The starting design is a 118-residue nanobody modelled against large ribosomal subunit protein uL24 from Myxococcota, where it lies across a surface made mostly of strands and loops.

The target sequence is: MAQRIKVGDEVIVISGVDKGKRGKVTRVLLDKNRVVVEGVNQVKRHLKATQAGPGGILEVEAPLSASNVMPVDPETGKPTRIKFQTKDGKKERIAKSGAALPTPQE

The starting nanobody is: ELQLVESGGGLVQAGGSLTVSCAASGFIISKYTTHWSRQAPGKERELVATISSSGRTNYADTVKGRFTISRDNAKNTLYLQMNSLKPEDTAMYYCARVMADDGITFYWGQGTQVTVSG

A model of the two together, with the target as the first chain:
């Protein structure tokens, strides 16, 4: 299946404790079907110093399931399902409005 | 291959300033949480400053107000500006990237020595 969510997409979280939050995708973990979204799923880790790692407090944006986000339609600003359209051998992701989602260089 | 290379360490007088740099290759620095940590002789490694992919920063209490973490995405480089340096800031300074979604596995650079003379 073609990749539904790409780095640079604006997405909205559709389930869980972060439902309704928006942000840009910064990483896609394709093998795990997970994404990292700016400002979403922020967790603080209290690390104790070990031989393997430093002590202190680390705040990270943890990955979340890609099935818990939807792309934002660039024309309407609303969450959208997408369809794939092939033109001249190139796949495009098309929002419900008919607008193509941008595909930034990886 | 992932690479983190620290530079800019050296000897500085107490009260002085120094910027250390970490050049990243093999990944885009802004897509990951990265941090500076330090280890003084005979002590455990400690987090100094962190920056998330969204740009949120956190600092150890011992450096808050004196140190600033930043990055230059065009140069794929992480920085630590250190002001009002004290002898107790003497340490090997390491940059690191979070490796996995667990937030506790890191890829480390080789480190750069900062020595603050009183």
């Amino acid at each position: 299946m073609a990749q539904r969510i790409k780095v640079g997409d604006e997405v909205i979280v559709i389930s869980g404790v972060d439902k309704g939050k928006r942000g840009k995708v910064t990483r896609v973990l394709l093998d795990k079907n997970r994404v990292v979204v700016e400002g979403v799923n922020q967790v603080k880790r209290h690390l104790k110093a070990t031989q393997a790692g430093p002590g202190g407090i680390l705040e990270v944006e943890a990955p979340l399931s890609a099935s818990n986000v939807m792309p934002v339609d660039p024309e309407t600003g609303k969450p959208t399902r997408i369809k794939f359209q092939t033109k001249d051998g190139k796949k495009e992701r098309i929002a419900k409005s008919g607008a193509a989602l941008p595909t930034p260089q990886e | 291959e992932l690479q983190l290379v620290e530079s800019g360490g050296g000897l500085v007088q107490a009260g002085g300033s120094l910027t250390v740099s970490c050049a990243a290759s093999g990944f885009i620095i802004s897509k990951y949480t990265t941090h500076w940590s330090r280890q003084a002789p005979g002590k455990e490694r400690e987090l100094v400053a962190t920056i998330s992919s969204s740009g949120r920063t956190n600092y150890a209490d011992t450096v808050k107000g004196r140190f600033t973490i930043s990055r230059d995405n065009a140069k794929n480089t992480l920085y630590l500006q250190m002001n009002s340096l004290k002898p107790e800031d003497t340490a090997m300074y390491y940059c690191a990237r979070v490796m996995a979604d667990d937030g506790i596995t890191f890829y480390w650079g080789q480190g750069t020595q900062v020595t603050v003379s009183g």

Numbering runs sequentially along each chain, without an antibody scheme. The binder's framework residues R45, L47 and W108, together with F106 of CDR3, hold the target's P54–L58 stretch. CDR2 makes polar contacts with the target's acidic E59 and E61, CDR1 rests against target T26, R27 and V60, and CDR3 also reaches target R45, L47 and P63. All structures and binding effects here come from computation, not measurement.

The S52D mutant is set against the starting design, and its predicted binding is weaker. Binder S52, in CDR2, only grazes target E61. The mutant cannot be placed reliably, but an aspartate here would plausibly be repelled by target E59 and E61. Serine stays.

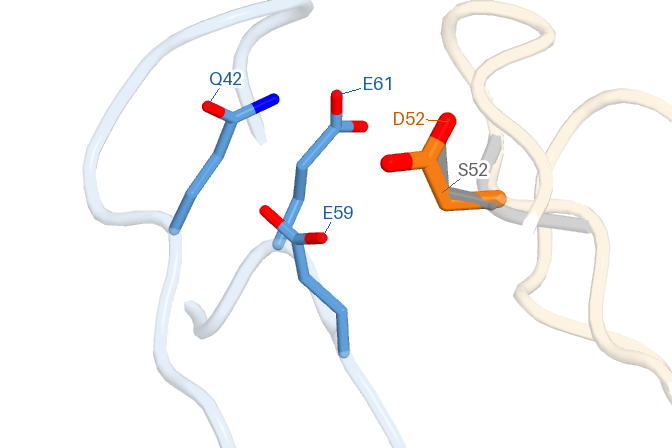
S52D overlaid on the earlier pose, with the old side chain in gray, the new one in orange and target Q42, E59 and E61 in blue. In every panel, a dashed line is a polar contact in that particular model; the text counts only contacts that most of the models share.

When Y32L/R56L is introduced into the starting design, predicted binding declines. Binder Y32 in CDR1 lies against target R27, and R56 in CDR2 forms a salt bridge with target E59. Leucine cannot supply that charge pairing, though with simultaneous mutations and no dependable pose, the cause remains open. Neither is kept.

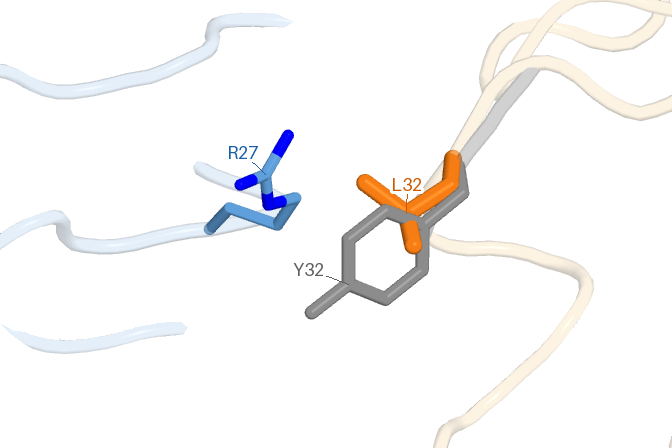
Y32L overlaid on the earlier pose, beside target R27.

Grafting S52L onto the starting design improves its predicted grip. Where serine hardly reached target E61, leucine nestles against Q42, E59, V60 and E61. It probably fills spare room over the valine and the nonpolar stems of its neighbours: even an acidic patch offers hydrophobic surface. This mutant becomes the best design so far.

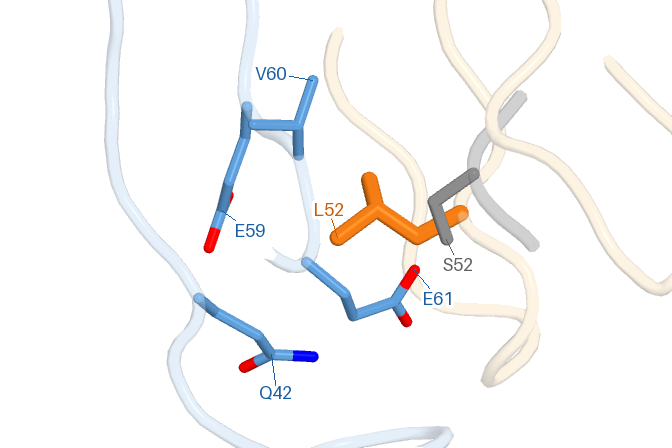
S52L with target Q42, E59, V60 and E61.

Compared with the best design so far, L52K/D101E is predicted to bind far more weakly. It replaces both the newly placed leucine and CDR3's D101, which now leans on target L29. No trustworthy pose emerges. Lysine might seem suited to the nearby glutamates, but burying its charge could be costly; D101E may also contribute. Both are dropped.

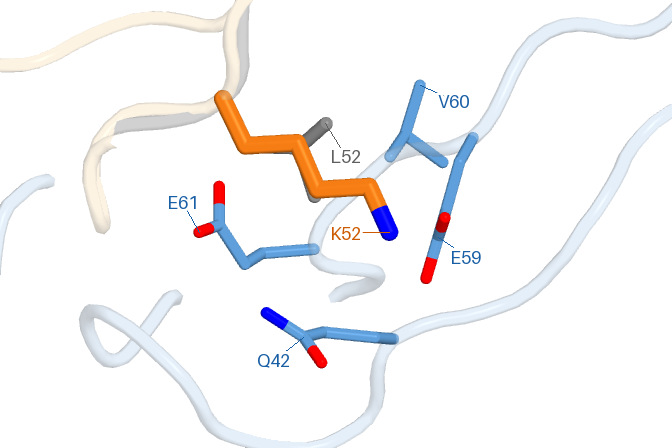
L52K overlaid on the earlier pose, among target Q42, E59, V60 and E61.

When T33I enters the best design so far, computed binding declines. This CDR1 position touches target V60 with either side chain, but binder L47 loses target G56 and I57, and binder L52 loses Q42. The bulkier isoleucine may nudge the binder out of register, and threonine is retained.

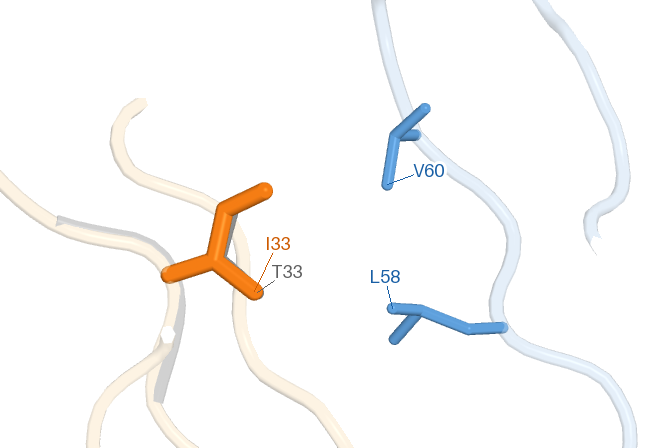
T33I near target L58 and V60, with the old binder overlaid on the new pose.

Adding V98I/D101Q leaves the predicted grip about the same. Both sit in CDR3. Position 98 stays marginal, brushing target L58 and V60 as valine and R27 and V60 as isoleucine. Q101 keeps the contact with target L29 and adds P63, suggesting that a negative charge is dispensable here in this design. The pair is not carried forward.

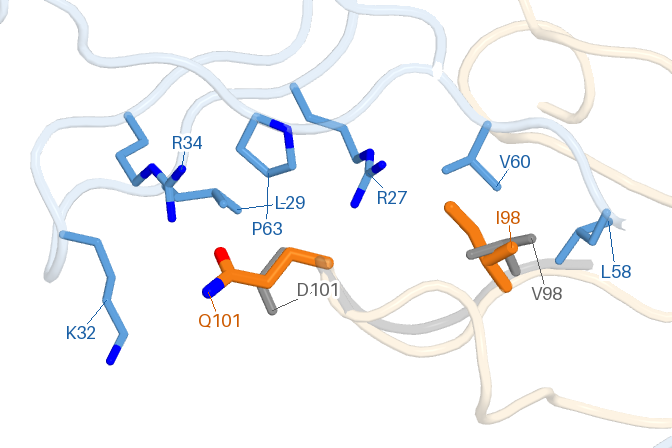
V98I/D101Q with target residues including R27, L29, L58, V60 and P63.

The S54R mutant is set against the best design so far, and its modelled binding is inferior. Binder S54, in CDR2, hydrogen-bonds to target Q42 and E61. Arginine reaches instead to the backbone of target R22 and E38 and lies against E38 and G39, while binder S53 loses its backbone bond to E61. The new contacts apparently fail to repay the lost network, so serine stays.

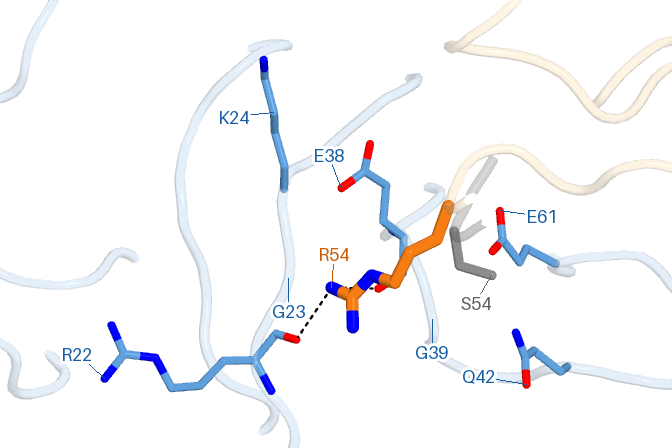
S54R with target residues including R22, E38, G39, Q42 and E61.

When S54Y is introduced, predicted binding declines. Tyrosine still hydrogen-bonds to target Q42 and rests on E38 and E61, but the serine's bonds to E61 disappear. Binder L52, S53 and R56 lose contacts too. With the arginine result, this suggests that the loop needs a small residue here, and S54 remains.

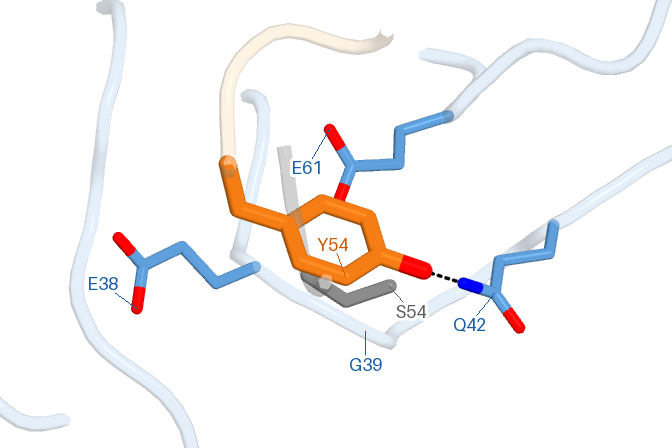
S54Y with target E38, G39, Q42 and E61.

Grafting H35R onto the best design so far greatly loosens its predicted grip. Binder H35, in CDR1, only skims target P54 and L58, and the mutant has no reliable placement. A long, charged side chain probably fits poorly beside these nonpolar residues, so even a lightly engaged position may have little freedom. Histidine is kept.

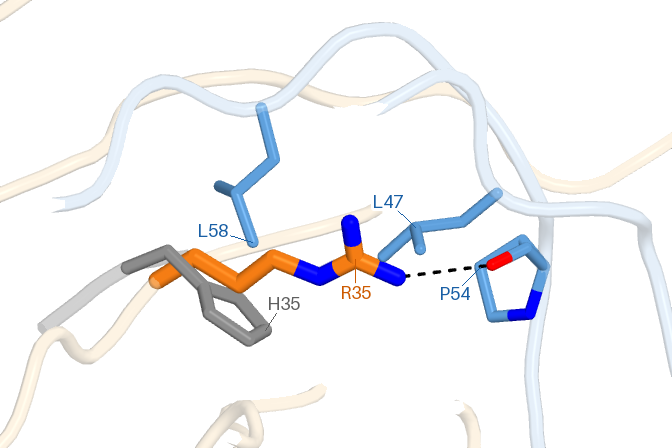
H35R with target L47, P54 and L58.

Set against the best design so far, S53F is expected to bind less well. This CDR2 serine hydrogen-bonds to target E61 through both side chain and backbone. Phenylalanine settles on target T26 and E38 instead, and binder L52 and S54 let go of Q42. The added bulk seems a poor trade for those bonds, and it is discarded.

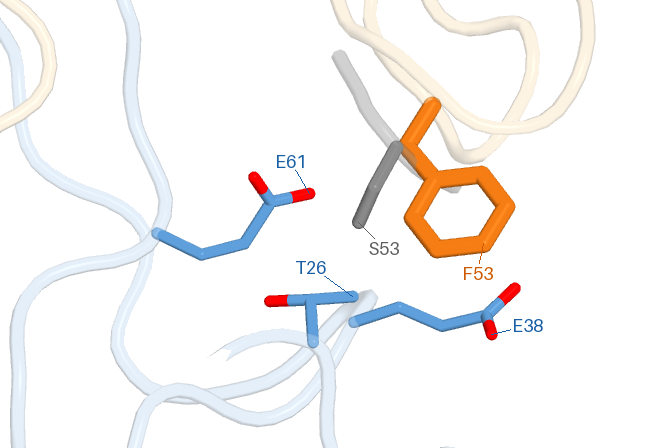
S53F with target T26, E38 and E61.

When I28R/K31Y is introduced, predicted binding improves. In CDR1, K31 scarcely meets target V7 and T26, whereas tyrosine lies against both. Position 28 has no persistent target contact before or after. The ring's broad surface is the likelier explanation, but the mutations are not tested apart. Both join S52L in the best design so far.

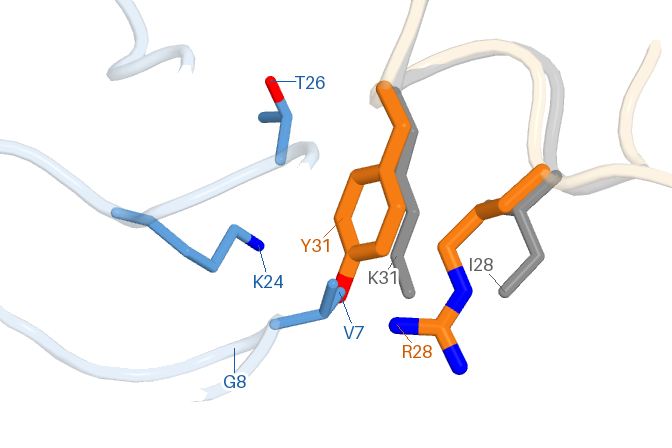
I28R/K31Y with target V7, G8, K24 and T26.

Adding T50K/D101F to this design sharply weakens its modelled grip. Binder T50 in CDR2 sits against target L58, while D101 now forms a salt bridge with target R27 and touches V36 and P63. The mutant's pose is uncertain. Placing a charge beside leucine, removing the salt bridge, or both could be responsible, and neither mutation is kept.

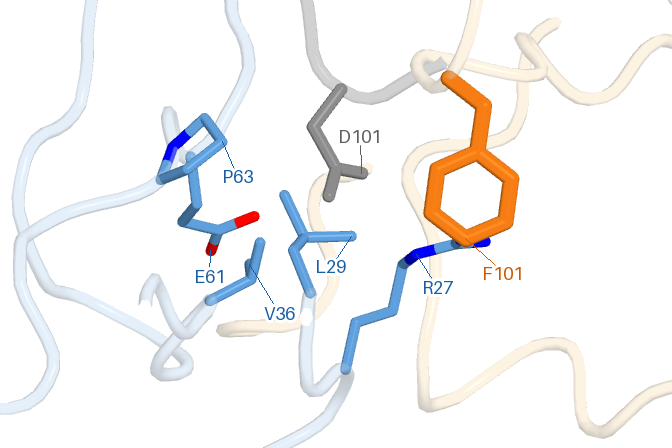
D101F overlaid on the earlier pose, with target R27, L29, V36, E61 and P63.

The Y31F mutant is compared with the best design so far, and its predicted binding is much the same. Phenylalanine covers target V7 and T26 as tyrosine does, which suggests that the ring matters more than the hydroxyl. Tyrosine stays.

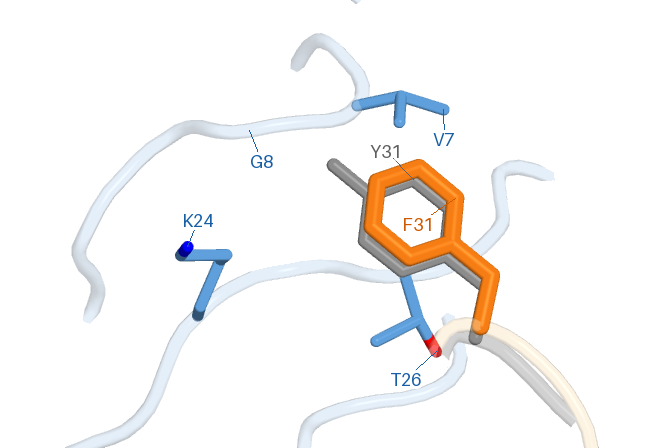
Y31F with target V7, G8, K24 and T26.

When Y32T is introduced, computed binding holds steady. Binder Y32 lies against target R27 and hydrogen-bonds to it, whereas threonine makes no lasting contact. The contacts do not explain this tolerance; a visible interaction may contribute little net energy. Y32 is retained.

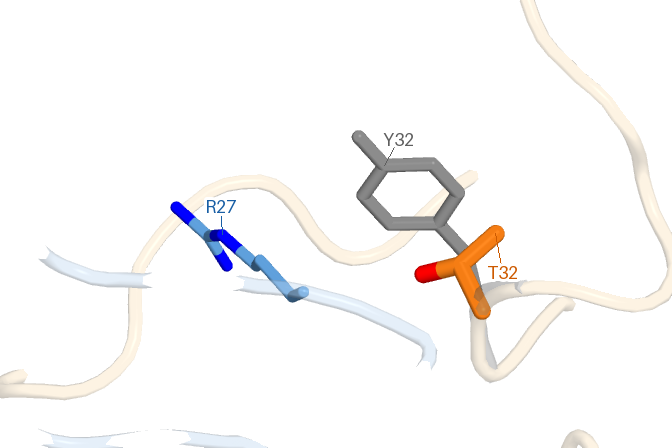
Y32T beside target R27.

Grafting Y32K onto the best design so far greatly loosens its predicted grip. Lysine puts a positive charge close to target R27, and binder S53 loses its backbone bond to E61. Since threonine is tolerated here, repulsion is a better explanation than the missing ring. The mutation is dropped.

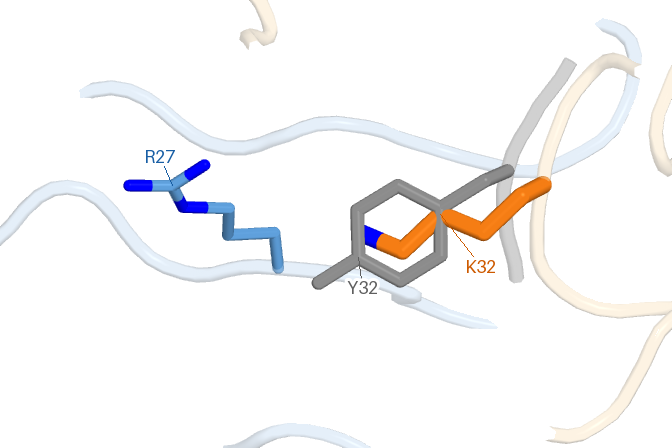
Y32K beside target R27.

The A100Y mutant is set against the best design so far, and its predicted binding is superior. Alanine at this CDR3 position makes no stable contact. Tyrosine spreads over target V60, A62 and P63, hydrogen-bonds to target R45, and bonds through its backbone to R27. A ring with a polar tip seems well matched to a nonpolar patch edged by arginine. Among other shifts, binder T33 gains a bond to target E61 and D102 a salt bridge to K32, while binder T50 leaves L58 and S54 loses its side-chain bond to E61. A100Y is carried forward.

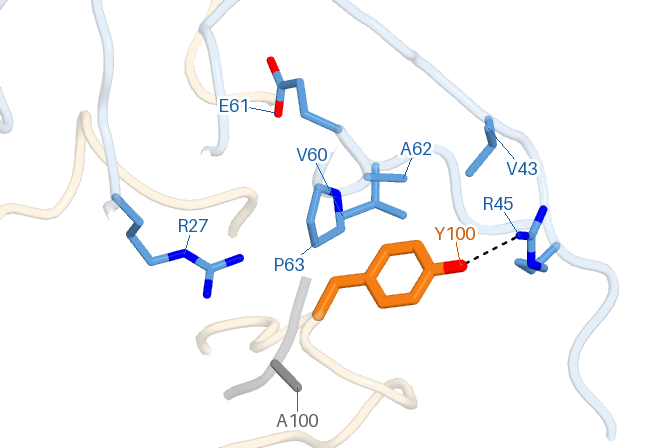
A100Y with target residues including R27, R45, V60, A62 and P63.

When T33N/D102I is introduced, predicted binding falls steeply. Binder T33 touches target V60 and bonds to E61, but asparagine hardly reaches either. In CDR3, D102 pairs with target K32 and R34, whereas isoleucine merely brushes K32. Binder R28, Y31 and L52 also lose contacts, although T50 and S54 regain theirs. The lost salt bridges are a plausible cause, but either mutation could matter. Neither is kept.

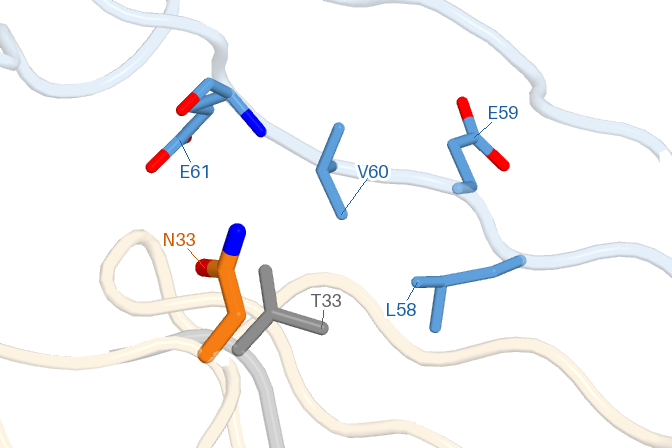
T33N with target L58, E59, V60 and E61.

The best design overall carries I28R/K31Y/S52L/A100Y and is predicted to bind far better than the start, with a confidently modelled interface. Its sequence is: ELQLVESGGGLVQAGGSLTVSCAASGFRISYYTTHWSRQAPGKERELVATILSSGRTNYADTVKGRFTISRDNAKNTLYLQMNSLKPEDTAMYYCARVMYDDGITFYWGQGTQVTVSG

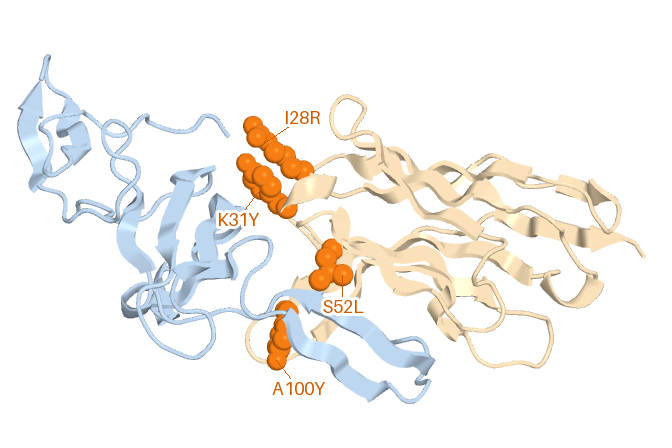
The whole final complex, with the target in pale blue, the binder in pale orange and the side chains that differ from the start as orange spheres.

Against this target, the predictions favor hydrophobic or aromatic side chains where the binder otherwise falls short of the surface: leucine at 52 against target Q42 and E59–E61, tyrosine at 100 over V60, A62 and P63, and probably an aromatic ring at 31 against V7 and T26. Binder R28 reaches target Q105 and E106 in the final model, though its own contribution is unknown. Binder R45, L47, F106 and W108 still hold the region around target P54, but are never varied.

Around this packing, the predictions favor keeping small polar residues: serines at 53 and 54 and threonine at 33, all bonded to target E61. The preferred design also pairs binder R56 with target E59 and binder D102 with target K32 and R34, although neither pairing is tested alone. The predictions argue against extra bulk at 33, 53 and 54, positive charge at 32 beside target R27, and arginine at 35. They also disfavor aspartate at 52 and, less certainly because other mutations accompany it, lysine at 50 or 52.